Student: The target is a bacterial six-bladed beta-propeller with this sequence: MNQLQMNSIFNPRMPTKWRYAGILFLLLPFVACQSGEATLTRFENSPVIDSLLAAAPHFVANTDIDGERWLATTRLGLPNDSLILGSPWHLMAIGDSVYVSDATSRAIFVIGTDGYLSRKIGRPGKGPGEFSLLRGLQYNGSYIFVKDATRVQMFTEKFEFVRSFFSPDIRHQRFSVSPDYVFLQCLGDNWLVCPHNTSPPYAWIEPIKLLPVLDIPDRSGENASFVTASPQGARIAVAYLGLPYIFVYDDQFKHLRTIRFEGSDVRNFSPIAVPPGGAPGDMEPGTVSSMNTIKFINSRYLIVGETMGDDSYYVFDLSENNYKIARKIIFQIIDDTGERKNIYPADFLLHGDYLYVSSQWQEYVYGYEFSLD

The starting design is a 72-residue helical minibinder: MKEKVKELIEKLKEKGYDPNLLEKLKETMLEFLAIKDSIAGNIVKQVYLVLKADPEKAEKAEKYLVDQKESF

The two are predicted to dock like this:
Amino acid sequence: MNQLQMNSIFNPRMPTKWRYAGILFLLLPFVACQSGEATLTRFENSPVIDSLLAAAPHFVANTDIDGERWLATTRLGLPNDSLILGSPWHLMAIGDSVYVSDATSRAIFVIGTDGYLSRKIGRPGKGPGEFSLLRGLQYNGSYIFVKDATRVQMFTEKFEFVRSFFSPDIRHQRFSVSPDYVFLQCLGDNWLVCPHNTSPPYAWIEPIKLLPVLDIPDRSGENASFVTASPQGARIAVAYLGLPYIFVYDDQFKHLRTIRFEGSDVRNFSPIAVPPGGAPGDMEPGTVSSMNTIKFINSRYLIVGETMGDDSYYVFDLSENNYKIARKIIFQIIDDTGERKNIYPADFLLHGDYLYVSSQWQEYVYGYEFSLD
Amino acid sequence: MKEKVKELIEKLKEKGYDPNLLEKLKETMLEFLAIKDSIAGNIVKQVYLVLKADPEKAEKAEKYLVDQKESF
């Protein structure tokens, strides 16, 4: 049952932790039910994953529910003079103003209550208030945090520079903020998510570490990580891109619950679903699942997306320690030709009566009437 | 695999529809998935799906792949 380097036949670049093994041997009446069924090899002898899965109760989220097709009913980011939104990514709000990062200009635009671009903040560069490739934009209730390829910069609400946190763009680390913490990659450690204080001395909070680096031969796909904190910091959710689990912690960093996705949308997260030694023979491009984002849109709702199934986004209701899927959503717009088309969300912002959704493939931020209450 | 992504970027810069581009995108995505690189596979898959539905997005697709090059 060994997933060693001989499994490198399946993955010349990966020394071989993934596989499914039928079969396995031998073993008891339970093994007799193996015939014809791909054997699911649970992360190829990863004690790290086994320990995480044992640490808290599971909630099993069945993805085989009817999806809802939501149509945008408004949009933001209308051009104003020379201000033009090229490729919107990250969203936040302060008061009545919406802020959106723009990958094209490497700047942040402000959108007023009329929906028009009103101001451009920052420019390409490496100094304070300058940005390289933008990777995140968040507001913790007091300060603004902007991640680019090398760092997270912290600003006052007026975009006055306060400081930077070193945060290189390794393994597609996402970041998140809460009133008390910035959740960054753990540098020089076998962990992916580490809280740092948002007030002096701004230090990493040892020994608090979330989401260990997986101890498998190839870690690139499985070790990409997401983190999201609820606005007040009462919940912190972390996940690996390539695994169908979300690990939920409280404000004391106690592991409360593991959300485990099941169903047809997530069946292909497992390396067992991919035949050894190459591309899946019968696999369609739309059948491989991964978690592309997780985000608390408020203290109650966690939105979770996957990129490879039917492009669905799941809204979890975490009120009263209830981890149920409240909605399964496909986000749509009417394009310039009058046709309904799916969009591929980059970020989410609950603001006023709308869930605003950005996508780098669009030129506006689209609003969806949000009414789960 | 970096060389395949560079070839995709060059073909996207050439502008104009190329039916072989979609096939190369699909092939490249499947090669990443075969080595269990879900990040790279998902990046290429999104480009494939977007361009299959809307070839006019080629310029954004090229920039998206360039911006994601650290993932490859």

Where do they meet?

Tutor: Mostly on the target's loops. The binder's second helix rests on target Pro285 and Val288, its third runs past Ala224, Ser290 and Tyr344, and its fourth lies against Trp89 and Trp361. All structures and outcomes here are computed, so the verdicts reflect predictions and not measured affinities.

Student: What happens with Met29→Gln and Asn42→Ser in the binder?

Tutor: This mutant scores far below the starting design. Originally, Met29 in helix 2 lies against target Pro285, while Asn42 in helix 3 hydrogen-bonds to target Ser290 and touches Met308. The mutant cannot be placed reliably, so its contacts are unknown. Glutamine may be too polar for the proline ring, or serine too short to reach Ser290.

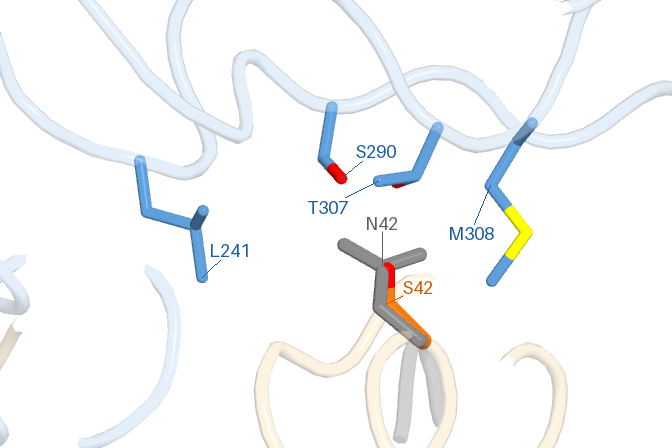
Asn42→Ser, overlaid on the earlier pose near target Ser290 and Met308, with the old side chain gray, the new one orange and target residues blue. Throughout, dashed lines are the polar contacts of just the one model drawn; the discussion ignores those that don't recur across predictions.

Student: What about Leu33→Val, Ile35→Val and Lys60→Leu?

Tutor: Predicted binding is greatly reduced, and no dependable pose emerges. In helix 2, Leu33 touches target Val288, while Ile35 has no lasting contact. Lys60, in helix 4, forms a salt bridge with target Glu363, leans on Trp361 and hydrogen-bonds to the backbone of Gly86, Gln360 and Gln362. Leucine cannot make those polar bonds, which makes it a plausible culprit, though it is not tested alone.

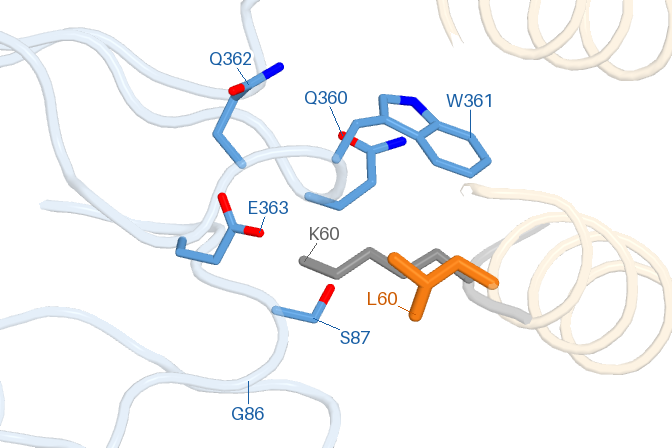
Lys60→Leu beside target Gly86, Gln360, Trp361, Gln362 and Glu363.

Student: And Ile43→Lys with Val47→Lys, both in helix 3?

Tutor: That is a much poorer predicted binder. Ile43 sits against target His172, and Val47 grazes Trp361. The lysines' positions are uncertain, but burying charges without partners is generally costly and may be the trouble here.

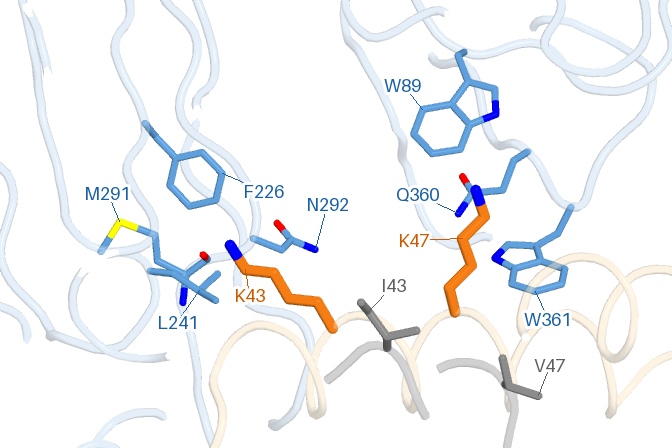
Ile43→Lys and Val47→Lys, overlaid on the earlier pose near target Trp89, Phe226, Leu241 and Trp361.

Student: How do Leu30→Glu, Leu33→Ile and Ala34→Ile fare in helix 2?

Tutor: Predicted binding is essentially unchanged, so the starting design stays. Ile33 keeps leucine's contact with target Val288. Glu30 and Ile34 rest on target Pro280, which Leu30 only brushes and Ala34 does not steadily reach. However, binder Lys26, Met29 and Tyr48 lose their hold on target Pro285, and binder Lys36 meets the like-charged target Arg219. Gains and losses seem to cancel.

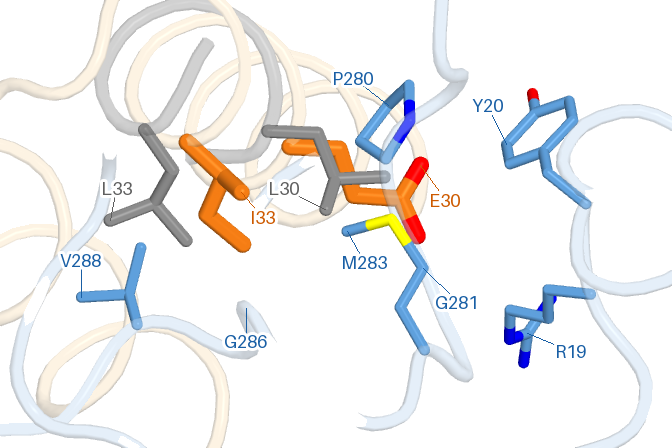
Leu33→Ile and Leu30→Glu near target Pro280, Met283 and Val288.

Student: What do Ile39→Ala, Lys57→Asp and Lys60→Met do?

Tutor: Predicted affinity decreases sharply, with no trustworthy placement. Ile39 in helix 3 nestles among target His172, Gly221, Ala224 and Leu241, a space alanine would fill less well. Lys57, in the loop before helix 4, pairs with target Glu363, as Lys60 does. Aspartate would probably repel that glutamate, and methionine has no charge to offer it. Any of these could contribute.

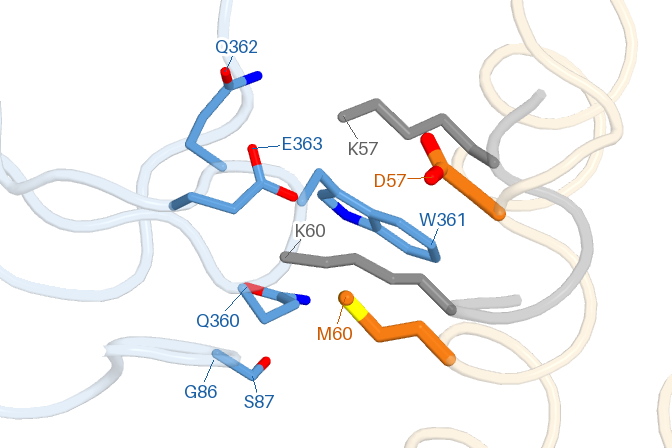
Lys60→Met and Lys57→Asp, overlaid on the earlier pose near target Trp361, Gln362 and Glu363.

Student: What about Gly41→Ala and Asn42→Gln in helix 3?

Tutor: This mutant scores above the starting design and becomes the best design so far. Gln42 keeps the hydrogen bond to target Ser290 but gives up Met308. Position 41 has no steady target contact either way, though alanine may stabilize the helix. Elsewhere, binder Lys26 gains a salt bridge to target Glu284, and binder Lys60 settles against Glu363. Neither substitution can be credited alone.

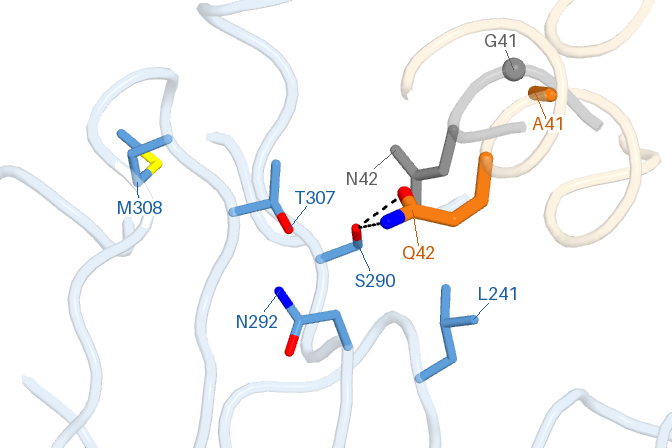
Asn42→Gln and Gly41→Ala near target Ser290, Asn292 and Met308.

Student: And adding Leu49→Lys, further along that helix?

Tutor: Predicted affinity increases, and the lysine is carried forward. Leucine only skims target Gly286 and Tyr344, whereas lysine forms salt bridges with target Glu306 and Asp311. As the sole substitution it accounts for the gain, probably by bringing a positive charge to an acidic patch.

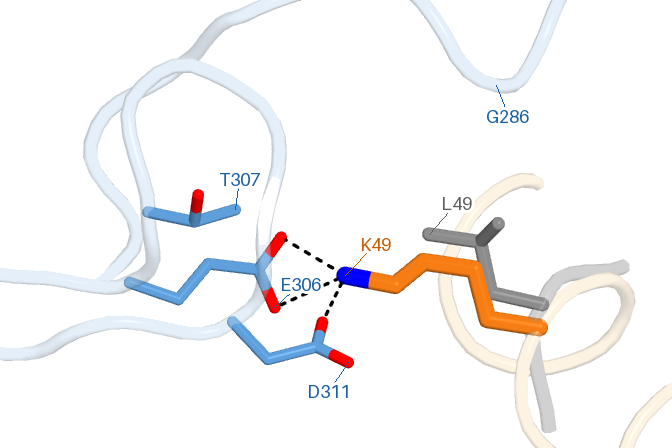
Leu49→Lys beside target Gly286, Glu306 and Asp311.

Student: How does Ala61→Met in helix 4 compare?

Tutor: It is predicted to weaken binding greatly. Alanine's methyl group sits directly against target Trp361. The mutant has no reliable pose, but a reasonable inference is that methionine is too large for that gap.

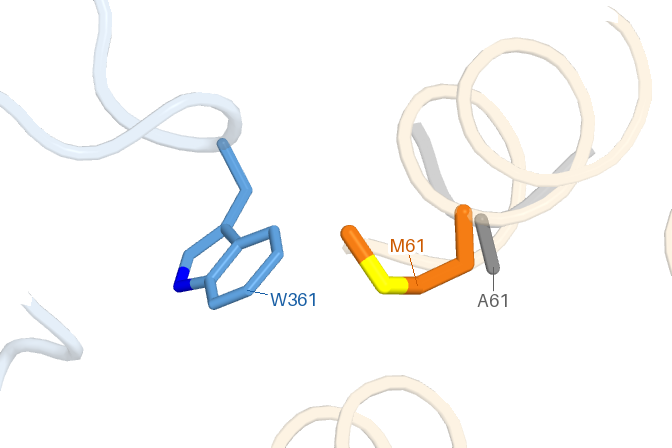
Ala61→Met beside target Trp361.

Student: What about Lys49→Phe?

Tutor: It scores far below the best design so far. Phenylalanine lies on target Pro285 and Gly286, but the salt bridges to Glu306 and Asp311 are gone. The new nonpolar contact apparently cannot replace them.

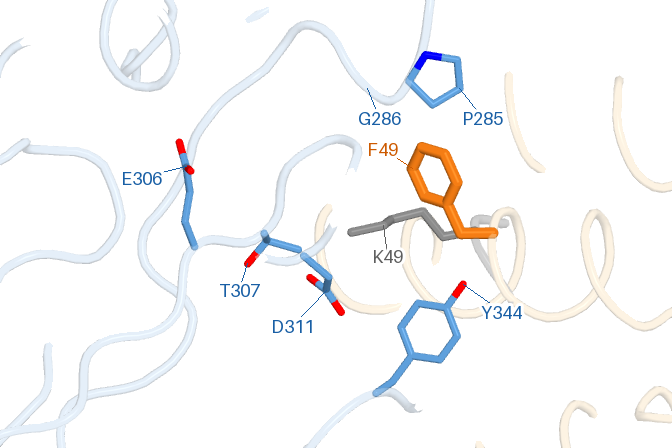
Lys49→Phe among target Pro285, Gly286, Glu306 and Asp311.

Student: And Asp37→Gln, Val50→Trp and Gln68→Tyr together?

Tutor: Predicted binding is sharply reduced, and the mutant's placement is unclear. Asp37, in the loop before helix 3, forms a salt bridge with target Arg171. Val50 in helix 3 fits against target Tyr344 and Trp361, and Gln68 in helix 4 lightly touches Trp89 and Arg135. Losing the charge pair or crowding the aromatic rings could explain it, but the effects cannot be separated.

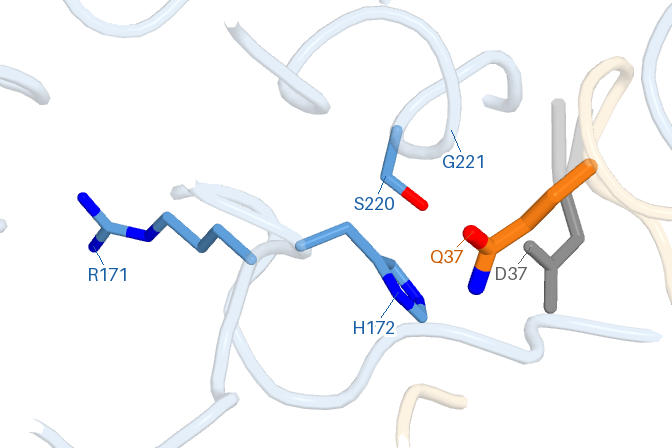
Asp37→Gln near target Arg171, His172, Ser220 and Gly221.

Student: What happens with Leu30→Phe and Lys49→Tyr?

Tutor: This is a far poorer predicted binder. Phe30 touches target Pro280 and Met283, just as Leu30 does in the best design so far. Tyr49 gives up target Glu306 and Asp311 for glancing contact with Pro285 and Tyr344. The missing charge is the likelier cause, given the result with Phe49.

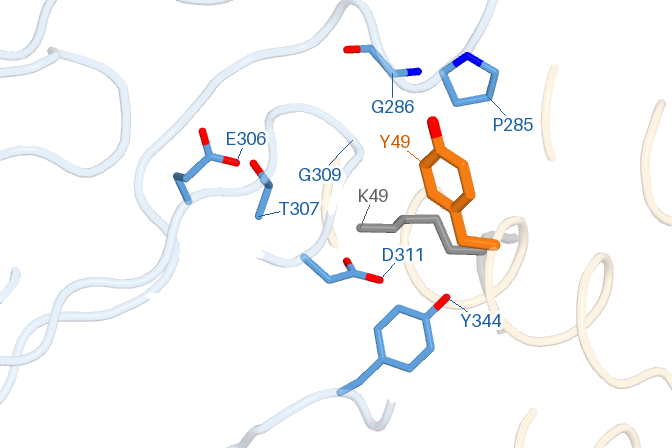
Lys49→Tyr near target Pro285, Glu306, Asp311 and Tyr344.

Student: How about Ala41→Gly, Gln42→Asn and Lys49→Ile?

Tutor: Predicted affinity decreases, though less steeply, and these are not kept. The binder shifts, and its Gly41 just grazes target Gly286. Asn42 lacks glutamine's hydrogen bond to target Ser290, and Ile49 trades the salt bridges for a faint touch on Tyr344. Binder Lys26 and Met29 leave target Pro285, while binder Lys57 gains Glu363 and Tyr64 gains Trp89. Asparagine does bond to Ser290 in the starting design, so that loss may reflect the shift.

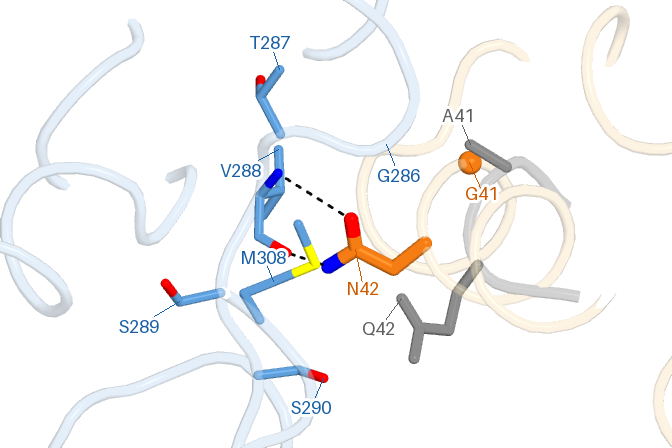
Gln42→Asn and Ala41→Gly near target Gly286, Val288 and Ser290, with the old binder overlaid on the new pose.

Student: What do Ile39→Tyr, Asp54→Tyr and Lys69→Glu do?

Tutor: Predicted binding is improved, and all three are kept. Tyr39 retains isoleucine's current contacts with target Arg171 and Ala224 and adds Gly221. In the loop after helix 3, Asp54 hardly reaches target Lys341, whereas Tyr54 lies against Lys341 and Tyr344 and hydrogen-bonds to Gln362 and the backbone of Asn342. Position 69, in helix 4, has no steady contact before or after.

Elsewhere, binder Met29, Ala53 and Lys57 gain packing against target Val288, Tyr344 and Trp361 respectively, while binder Gln46 loses Trp361. Binder Lys36 also moves away from the like-charged target Arg42. The tyrosines plausibly help by covering more surface, but no mutant isolates either.

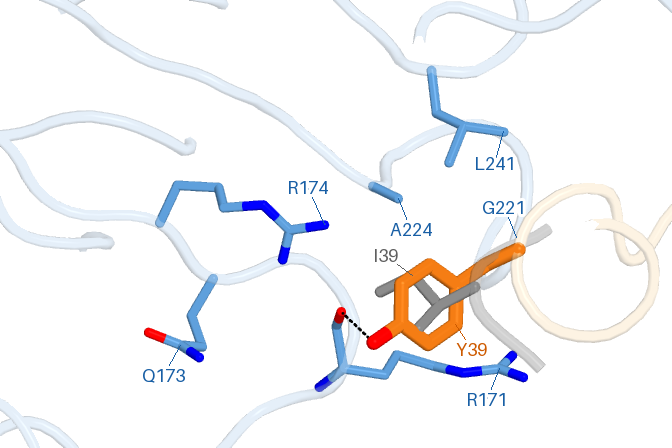
Ile39→Tyr among target Arg171, Gly221, Ala224 and Leu241.

Student: Which design is best overall?

Tutor: That last mutant, which scores far above the start. It carries Ile39→Tyr, Gly41→Ala, Asn42→Gln, Leu49→Lys, Asp54→Tyr and Lys69→Glu.

Its sequence is: MKEKVKELIEKLKEKGYDPNLLEKLKETMLEFLAIKDSYAAQIVKQVYKVLKAYPEKAEKAEKYLVDQEESF

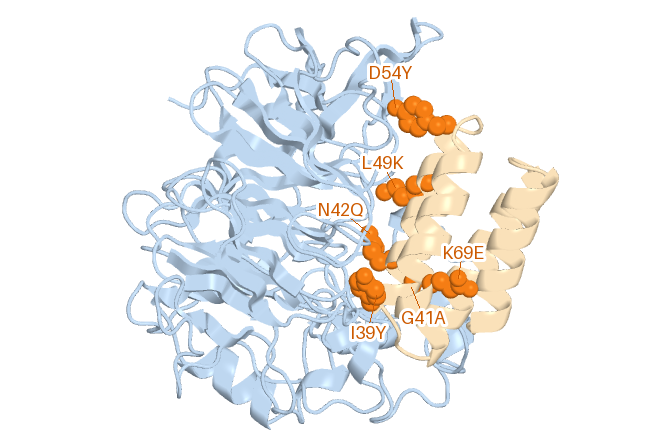
The final complex, with the target pale blue, the binder pale orange and side chains that differ from the start as orange spheres.

Student: So what does this target want from a binder?

Tutor: The predictions favor positive side chains facing its acidic residues. The clearest case is binder Lys49 at target Glu306 and Asp311. Binder Lys57 and Lys60 at Glu363, and Lys26 at Asp282 and Glu284, fit the same pattern, while binder Asp37 supplies the opposite charge for target Arg171.

They also favor compact side chains, Ala61 and probably Val50, against target Trp361, and nonpolar Met29 and Leu33 over the target's Pro285 and Val288 patch. Gln42 bonding to target Ser290, Ala41, and tyrosines at binder positions 39 and 54 are supported only in combinations.

The predictions argue against uncharged replacements for Lys49 and bulk at position 61. Less certainly, since other substitutions accompany them, they disfavor removing the charges at 37, 57 and 60, shrinking 39 or 42, and placing lysines at 43 and 47.